# Reading a Sticky, Mixed Surface: A Minibinder Case Study

How do you hold a surface that is greasy in one place and charged in the next? The site studied here joins a flexible, largely hydrophobic chain end to prolines, a pocket lined with aromatic rings, and a scattering of acids and lysines. Greasy patches reward side chains that fill space, charged ones reward a matching partner, and exposed backbone can take hydrogen bonds. A binder has to meet all of these at once.

The target is the N-terminal domain-containing protein of a type I restriction enzyme R subunit, from Bacteroidia. The binder is a 76-residue minibinder with three helices and a loop-rich tail. All structures and all changes in binding here are computed by a model that scores predicted interfaces; none is measured.

Target sequence: MQALKLPPFDARVKEEKGKKHIFDIIRKKFVVLTPEEWVRQHFIHFMLAAKYPASLMAVERMVVVNGLRQRADIVLYNRQGKPALIVECKAPEVPVNNTTLAQAARYNIPLQVDYLVVTNGMDNYCILLDKTGQNHQVIGQMPDFETINGKTV

Starting binder sequence: MSERERLFERLNRLHRRLDEAKARGDEREYRRILRILKRLYTDMTLDELKEYDRRRYEYYLKHGVWRGFGQRVEAQ

Predicted structure:
């Protein structure tokens, strides 16, 4: 598990059955620690520090929209129970560039979320999607939760 | 210098060499260094992993390589 360009957090880690495990505060269980899981856990805690509600986050959740089924690494629901933001987590050695961002945007069109985050723990991008997926805009920061939830501030 | 400090210094040098190999397109050296790093990370204790993660983040902040999210690109 290489060092990341994400804020560190107080990770709960243990060894079990000869493998390292990390506690997932959203799923409330220990999971096998892989390079991708290391990124996912860092990003979960980054979102919590940014005041995203834990109760509206799901990890490795099957998301169903209009009969289409897709597993999301992290999904944030709005207060109406609709998926609003998806995070795609990659292992740090997996490149994140314009091609991978475009592929992630196309892959996530069926979920009809407003925001897509792609991270390998070293490079982080947040993308605002339109509902057709034909256009996307890289934005320079995570939106705050109230913006995601549709409230005017 | 402690054994842990020697390990972290070695990791720092390997990460620099990995970045340099990638920048010059030396895929053979890149993969060689990546294998060494993977072995070192595998053999590290969980306390060493957590401490090194913290130190690398502070290094990125201090040396201006922390960018957060990608910069806004002009859309129009």

Each round tests a change against the baseline, the best design so far. Try to guess each answer before reading it.

## Round 1: R67N

I'm planning to introduce R67N, in the binder's C-terminal loop. What happens to binding?

Prediction: Binding increases, by a large margin, and R67N joins the baseline. Arg67 has no steady contact with the target, while Asn67 just grazes the target's Lys5 and Asn124. Nearby, binder Asp53 now packs against Ala3, though Trp66 lets go of Lys5. One plausible reason is that a long, positive side chain is a poor neighbor for Lys5. Contacts this light do not fully explain so large a gain.

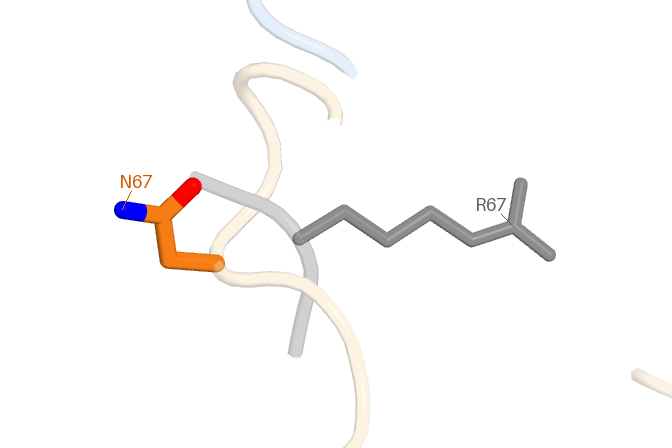
Close-up of R67N, with the old side chain in gray and the new one in orange; no target residue is close enough to be drawn. In every panel, a dashed line is a polar contact in that particular model; the text goes by what most predictions agree on, which may be fewer bonds.

## Round 2: Y41H/Y60Q

Could you possibly give me your verdict on Y41H/Y60Q, on helices 2 and 3: a help, a hindrance, or neither for binding the target?

Prediction: A hindrance, and a large one; the baseline stands. Tyr41 packs on the target's Met1, Gln2 and Ala3, and its side chain hydrogen-bonds to the backbone of Ala3. His41 keeps Met1 and Gln2, bonding to Met1's backbone instead, but loses Ala3. Tyr60 packs on Lys5, where Gln60 makes only glancing contact with Leu4 and Lys5. Asp53 also loses its contacts with Ala3 and Leu4. The likely cost is aromatic surface, but the pair cannot be split into separate blames.

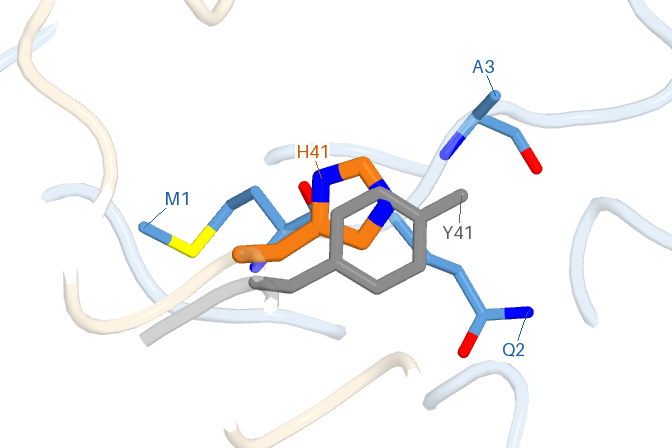
Close-up of Y41H, with target residues Met1, Gln2 and Ala3.

## Round 3: F69Q

Does F69Q, in the C-terminal loop, leave binding intact?

Prediction: No, it impairs binding, and the baseline is unchanged. Phe69 sits in the target's aromatic pocket, against Phe43, Phe46, Asn124, Tyr125, Cys126, Gln141 and Met142. Gln69 holds none of these steadily. The whole pose shifts: Lys50 gains a salt bridge with Asp10, but Asp53 loses Trp38 and Leu34 loses Glu93. The probable reason is polarity, since a side chain that prefers water gains little in a greasy pocket.

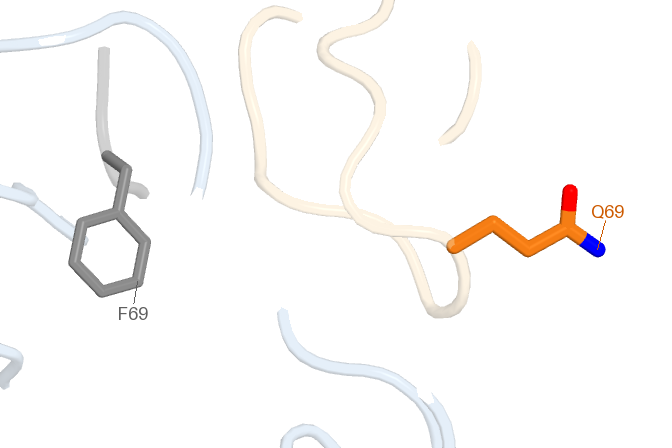
Close-up of F69Q, with the old binder laid onto the new pose; no target residue is close enough to be drawn.

## Round 4: L34M

How should the L34M variant, changed on helix 2, be ranked against the baseline in binding the target?

Prediction: Above the baseline, so L34M is carried forward alongside R67N. Leu34 packs on the target's Glu93. Met34 keeps that contact and adds Pro92. The two side chains are similarly hydrophobic, so the gain probably comes from methionine's longer, more flexible chain, which can cover more of this edge.

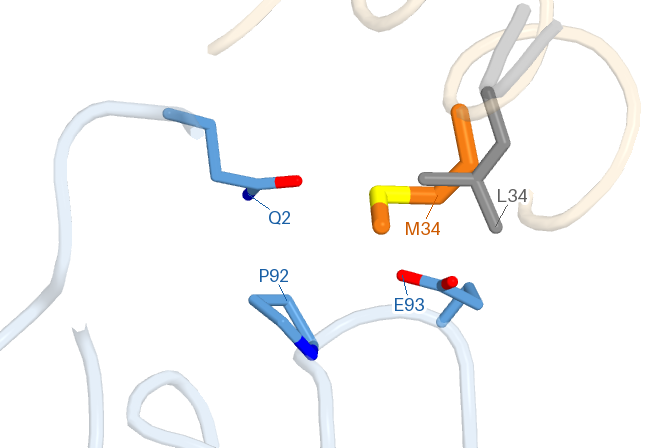
Close-up of L34M, with target residues Gln2, Pro92 and Glu93.

## Round 5: R56K

I'm planning to introduce R56K, on helix 3. What happens to binding?

Prediction: Binding decreases sharply, and the mutation is dropped. Arg56 packs on the target's Ala3. Lys56 merely brushes Ala3, Lys5 and Met122, and Tyr41 loses its hydrogen bond to the backbone of Ala3. Both side chains are positively charged, so lost charge is not the explanation. More likely, lysine's slimmer end covers Ala3 less well than arginine's broad, flat one.

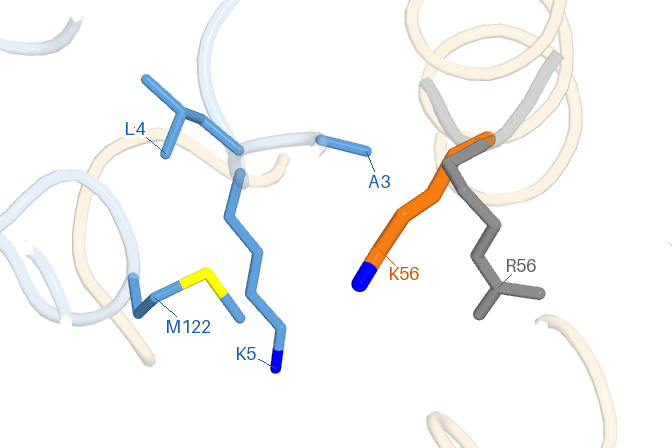
Close-up of R56K, with target residues Ala3, Leu4, Lys5 and Met122.

## Round 6: K22G/R56Y

Could you possibly give me your verdict on K22G/R56Y, on helices 1 and 3: a help, a hindrance, or neither?

Prediction: A hindrance, so the baseline keeps Lys22 and Arg56. Lys22 forms a salt bridge with the target's Asp123, and Gly22 has no side chain to replace it. Tyr56, by contrast, packs on more than Arg56 does: Ala3 plus Leu4, Lys5 and Met122. The lost charge pairing may outweigh that added packing, but with both mutations present the share of each is unknown.

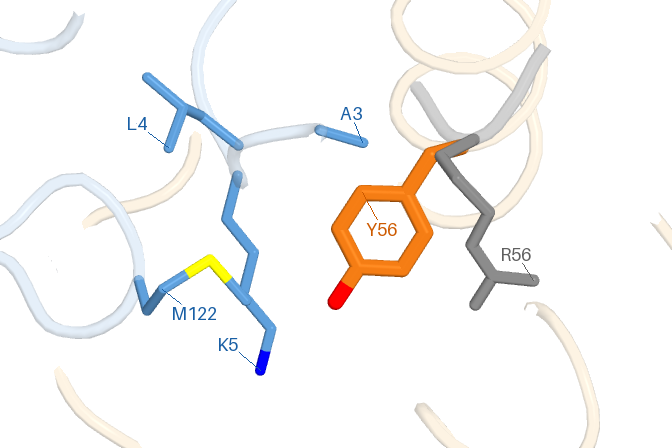
Close-up of R56Y, with target residues Ala3, Leu4, Lys5 and Met122.

## Round 7: G70L

Does G70L, in the C-terminal loop, leave binding intact?

Prediction: No, it impairs binding badly, and Gly70 stays. Gly70 only skims the target's Lys5 and Asn124, whereas Leu70 packs on Leu6 and Phe46. Trp66 gains Leu6 as well, and Phe69 gains a backbone hydrogen bond with Gly140. Against that, Arg54 loses Pro8. More greasy contact, yet a much worse result: perhaps the loop has little room for a bulky side chain here, though the contacts alone do not show it.

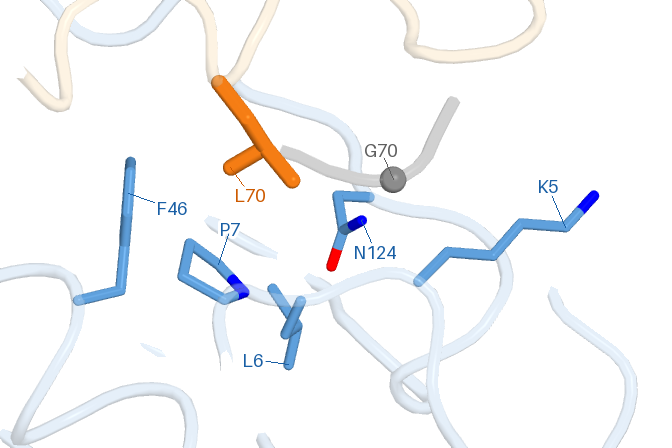
Close-up of G70L, with the old binder laid onto the new pose and target residues Lys5, Leu6, Pro7, Phe46 and Asn124.

## Round 8: Y30N

How should the Y30N variant, changed on helix 2, be ranked against the baseline?

Prediction: Far below the baseline, which keeps Tyr30. In this pose Tyr30 makes only light contact with the target's Met122, and Asn30 makes no steady contact at all. Losing a large aromatic ring at the interface edge is the natural suspect, but so slight a contact does not account for so large a drop.

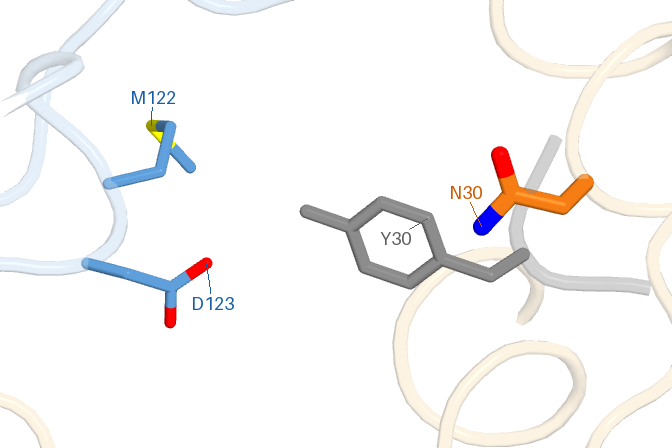
Close-up of Y30N, with target residues Met122 and Asp123.

## Round 9: L18N/N67D

I'm planning to introduce L18N/N67D, on helix 1 and in the C-terminal loop. What happens to binding?

Prediction: Binding decreases, and neither mutation is kept. Leu18 lightly touches the target's Met122, a contact Asn18 gives up. The side chain of Asn67 hydrogen-bonds to the backbone of Gly140, while Asp67 just grazes Asn124. An acid might be expected to suit nearby Lys5, but no such contact appears. The lost hydrogen bond may matter most, though the pairing leaves that open.

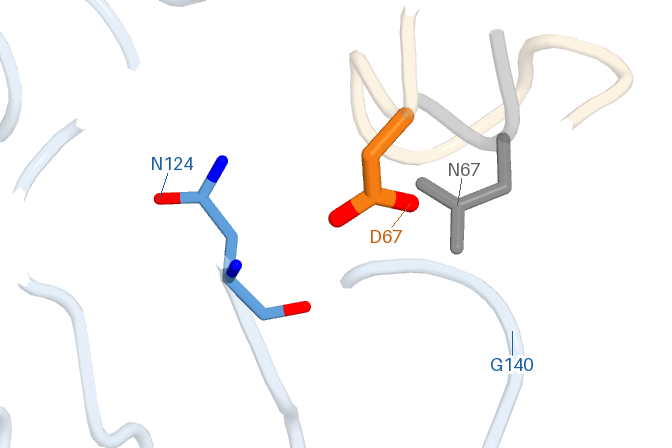
Close-up of N67D, with the old binder laid onto the new pose and target residues Asn124 and Gly140.

## Round 10: L49F/F69L

Could you possibly give me your verdict on L49F/F69L, on helix 3 and in the C-terminal loop: a help, a hindrance, or neither?

Prediction: A help, and both mutations enter the baseline with R67N and L34M. Phe49 packs on the same target residues as Leu49: Met1, Gln2 and Trp38. Leu69 keeps Phe43, Phe46, Asn124 and Met142 but gives up Tyr125, Cys126 and Gln141. The pose shifts, and Lys22 now bonds to the backbone of Val96 and packs on Asp123, while Glu27 packs on Pro95. Leucine probably works in the pocket because it is still hydrophobic. Which mutation brings the gain is unresolved.

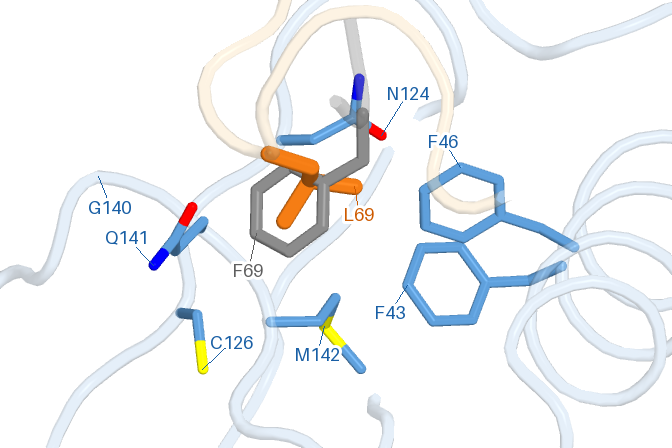
Close-up of F69L, with target residues Phe43, Phe46, Asn124, Cys126, Gly140, Gln141 and Met142.

## Round 11: D53M/A75L

Does D53M/A75L, on helix 3 and near the C-terminus, leave binding intact?

Prediction: No, it impairs binding severely, and the baseline holds. Asp53 packs on the target's Pro8; Met53 packs on Trp38 instead. Ala75 has no steady contact, and Leu75 only skims Ile139 and Gly140. The pose shifts, costing Lys22 its contacts with Val96 and Asp123 and Glu27 its packing on Pro95. Those losses probably outweigh the new greasy contacts, but the two mutations are not separated.

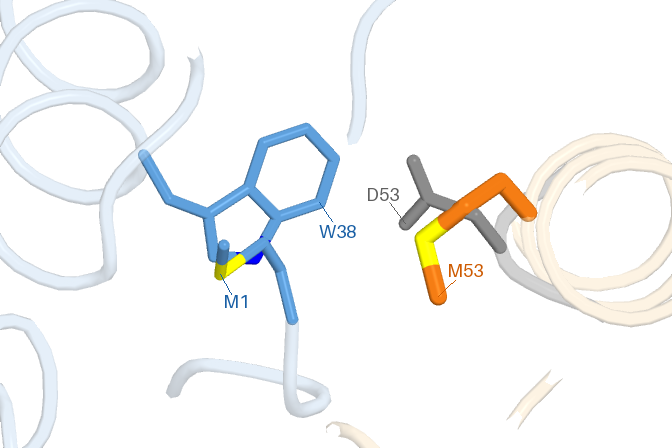
Close-up of D53M, with the old binder laid onto the new pose and target residues Met1 and Trp38.

## Round 12: Q71I

How should the Q71I variant, changed in the C-terminal loop, be ranked against the baseline?

Prediction: Level with the baseline, so Gln71 stays. Gln71 has no steady contact, while Ile71 packs on the target's Phe46 and Ala50. Hydrophobic contact is gained without a predicted benefit; perhaps it is too peripheral to count for much.

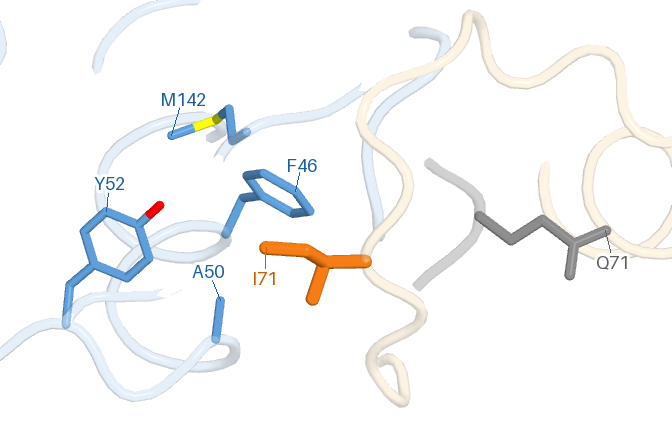
Close-up of Q71I, with the old binder laid onto the new pose and target residues Phe46, Ala50, Tyr52 and Met142.

## Round 13: D53M/Q71I

I'm planning to introduce D53M/Q71I, on helix 3 and in the C-terminal loop. What happens to binding?

Prediction: Binding decreases greatly, and the baseline is untouched. Asp53 packs on the target's Pro8 and Gln71 has no steady contact. The variant's own placement is too uncertain for its new contacts to be read. Since Q71I alone is neutral, suspicion falls on replacing the acid at position 53, or on the combination.

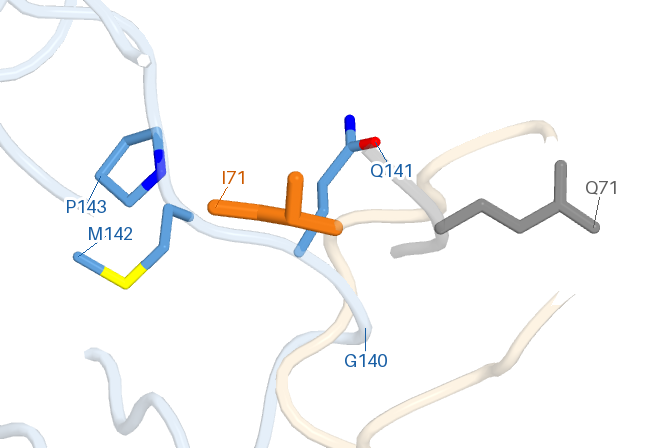
Close-up of Q71I, with the variant laid onto the earlier design's pose and target residues Gly140, Gln141, Met142 and Pro143.

## Round 14: L18F

Could you possibly give me your verdict on L18F, on helix 1: a help, a hindrance, or neither?

Prediction: A hindrance, and a large one, so Leu18 remains. Leu18 lightly touches the target's Met122; Phe18 has no steady contact. Lys22 also loses Val96 and Asp123, and Glu27 loses its hydrogen bond to Asn97. Both residues are hydrophobic, so the added size is the likelier problem, perhaps by disturbing how this side of the binder sits.

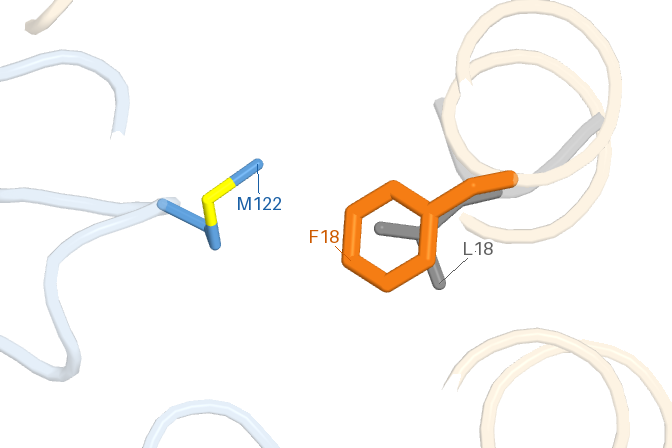
Close-up of L18F, with target residue Met122.

## Round 15: N12D

Does N12D, on helix 1, leave binding intact?

Prediction: No, it impairs binding, and Asn12 is retained. Neither side chain has a steady contact with the target. Elsewhere, Leu69 gains a backbone hydrogen bond with Met142 while Asn67 loses its packing on Lys5. These small changes do not explain the result.

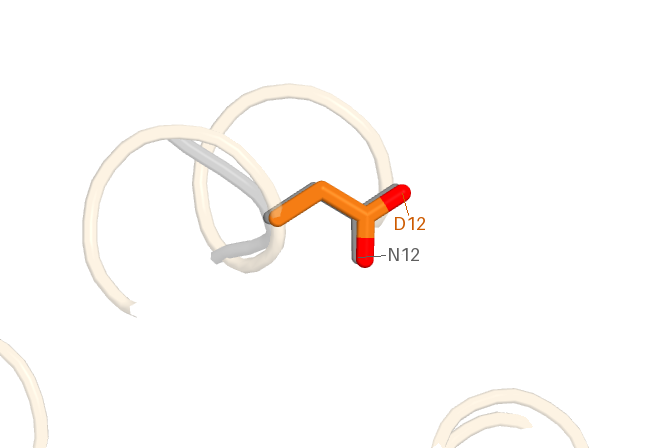
Close-up of N12D; no target residue is close enough to be drawn.

## Round 16: M34K

How should the M34K variant, changed on helix 2, be ranked against the baseline?

Prediction: Far below the baseline, which keeps Met34. Met34 packs on the target's Pro92 and Glu93. Lys34 has no reliably placed contacts. Its charge might seem to suit Glu93, but losing a hydrophobic side chain beside Pro92 probably costs more.

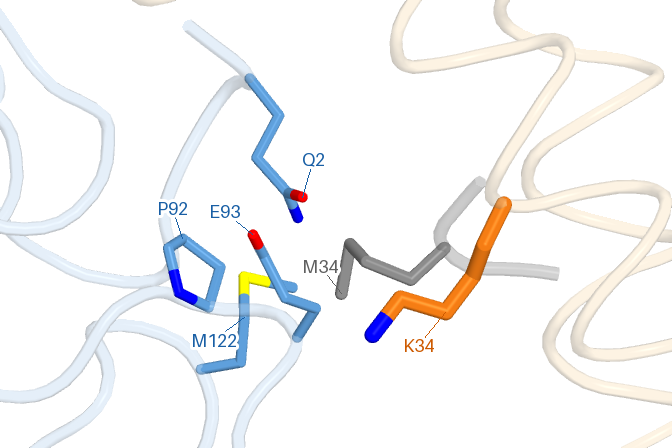
Close-up of M34K, with target residues Gln2, Pro92, Glu93 and Met122.

## Round 17: T42D

I'm planning to introduce T42D, on helix 2. What happens to binding?

Prediction: Binding stays put, and the baseline keeps Thr42. Neither Thr42 nor Asp42 has a steady contact with the target, which fits the neutral result.

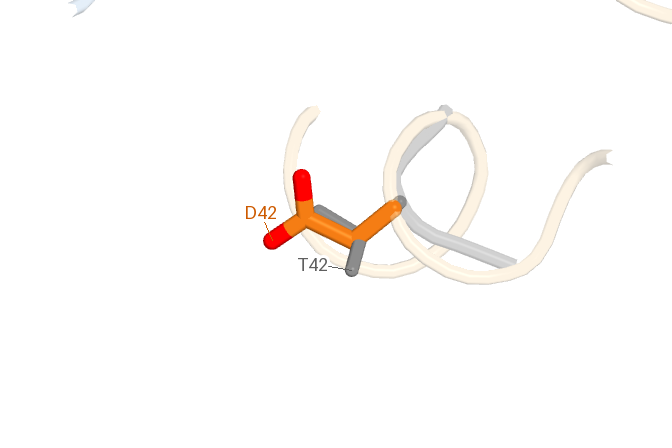
Close-up of T42D; no target residue is close enough to be drawn.

## The final design

The best design overall carries L34M, L49F, R67N and F69L, and its predicted binding is far better than the starting design's.

Final binder sequence: MSERERLFERLNRLHRRLDEAKARGDEREYRRIMRILKRLYTDMTLDEFKEYDRRRYEYYLKHGVWNGLGQRVEAQ

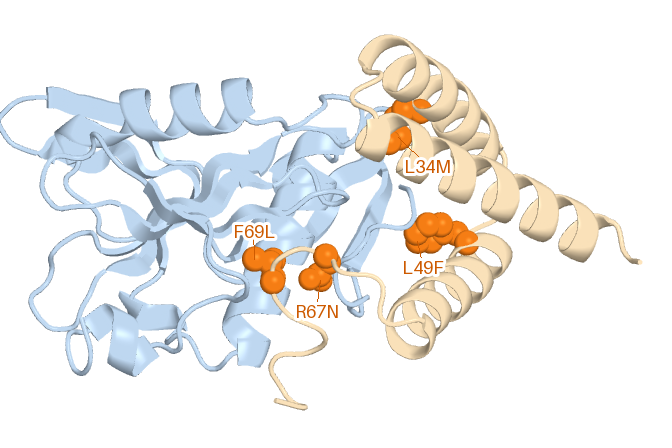
The whole final complex, with the target in pale blue, the binder in pale orange, and the side chains that differ from the start as orange spheres.

## What this target wants from a binder

The predictions favor hydrophobic side chains wherever the target is greasy. Position 69 fills the pocket around Phe43 and Phe46: Phe and Leu both serve, while Gln does not. Position 34, beside Pro92 and Glu93, prefers Met to Leu and rejects Lys. At position 49, Phe covers Met1 and Trp38, although its benefit is tested only together with F69L.

Around the target's first residues, the predictions favor keeping Tyr41 and Tyr60, tested only as a pair, and Arg56, for which even Lys is a poor substitute. Tyr30 also looks important: in the final pose it packs on Glu93 and Pro95.

Polar and charged side chains earn their place where they have a partner. Lys22 reaches Asp123 and the backbone of Val96, and Asn67 bonds to the backbone of Lys5. Asp53 seems worth keeping too, since both variants with Met there fall far behind, though each carries a second mutation.

What to avoid is bulk at Gly70 or Leu18, polar groups in the pocket, and the assumption that more greasy contact means better binding. G70L and Q71I both add such contact, and neither is predicted to help.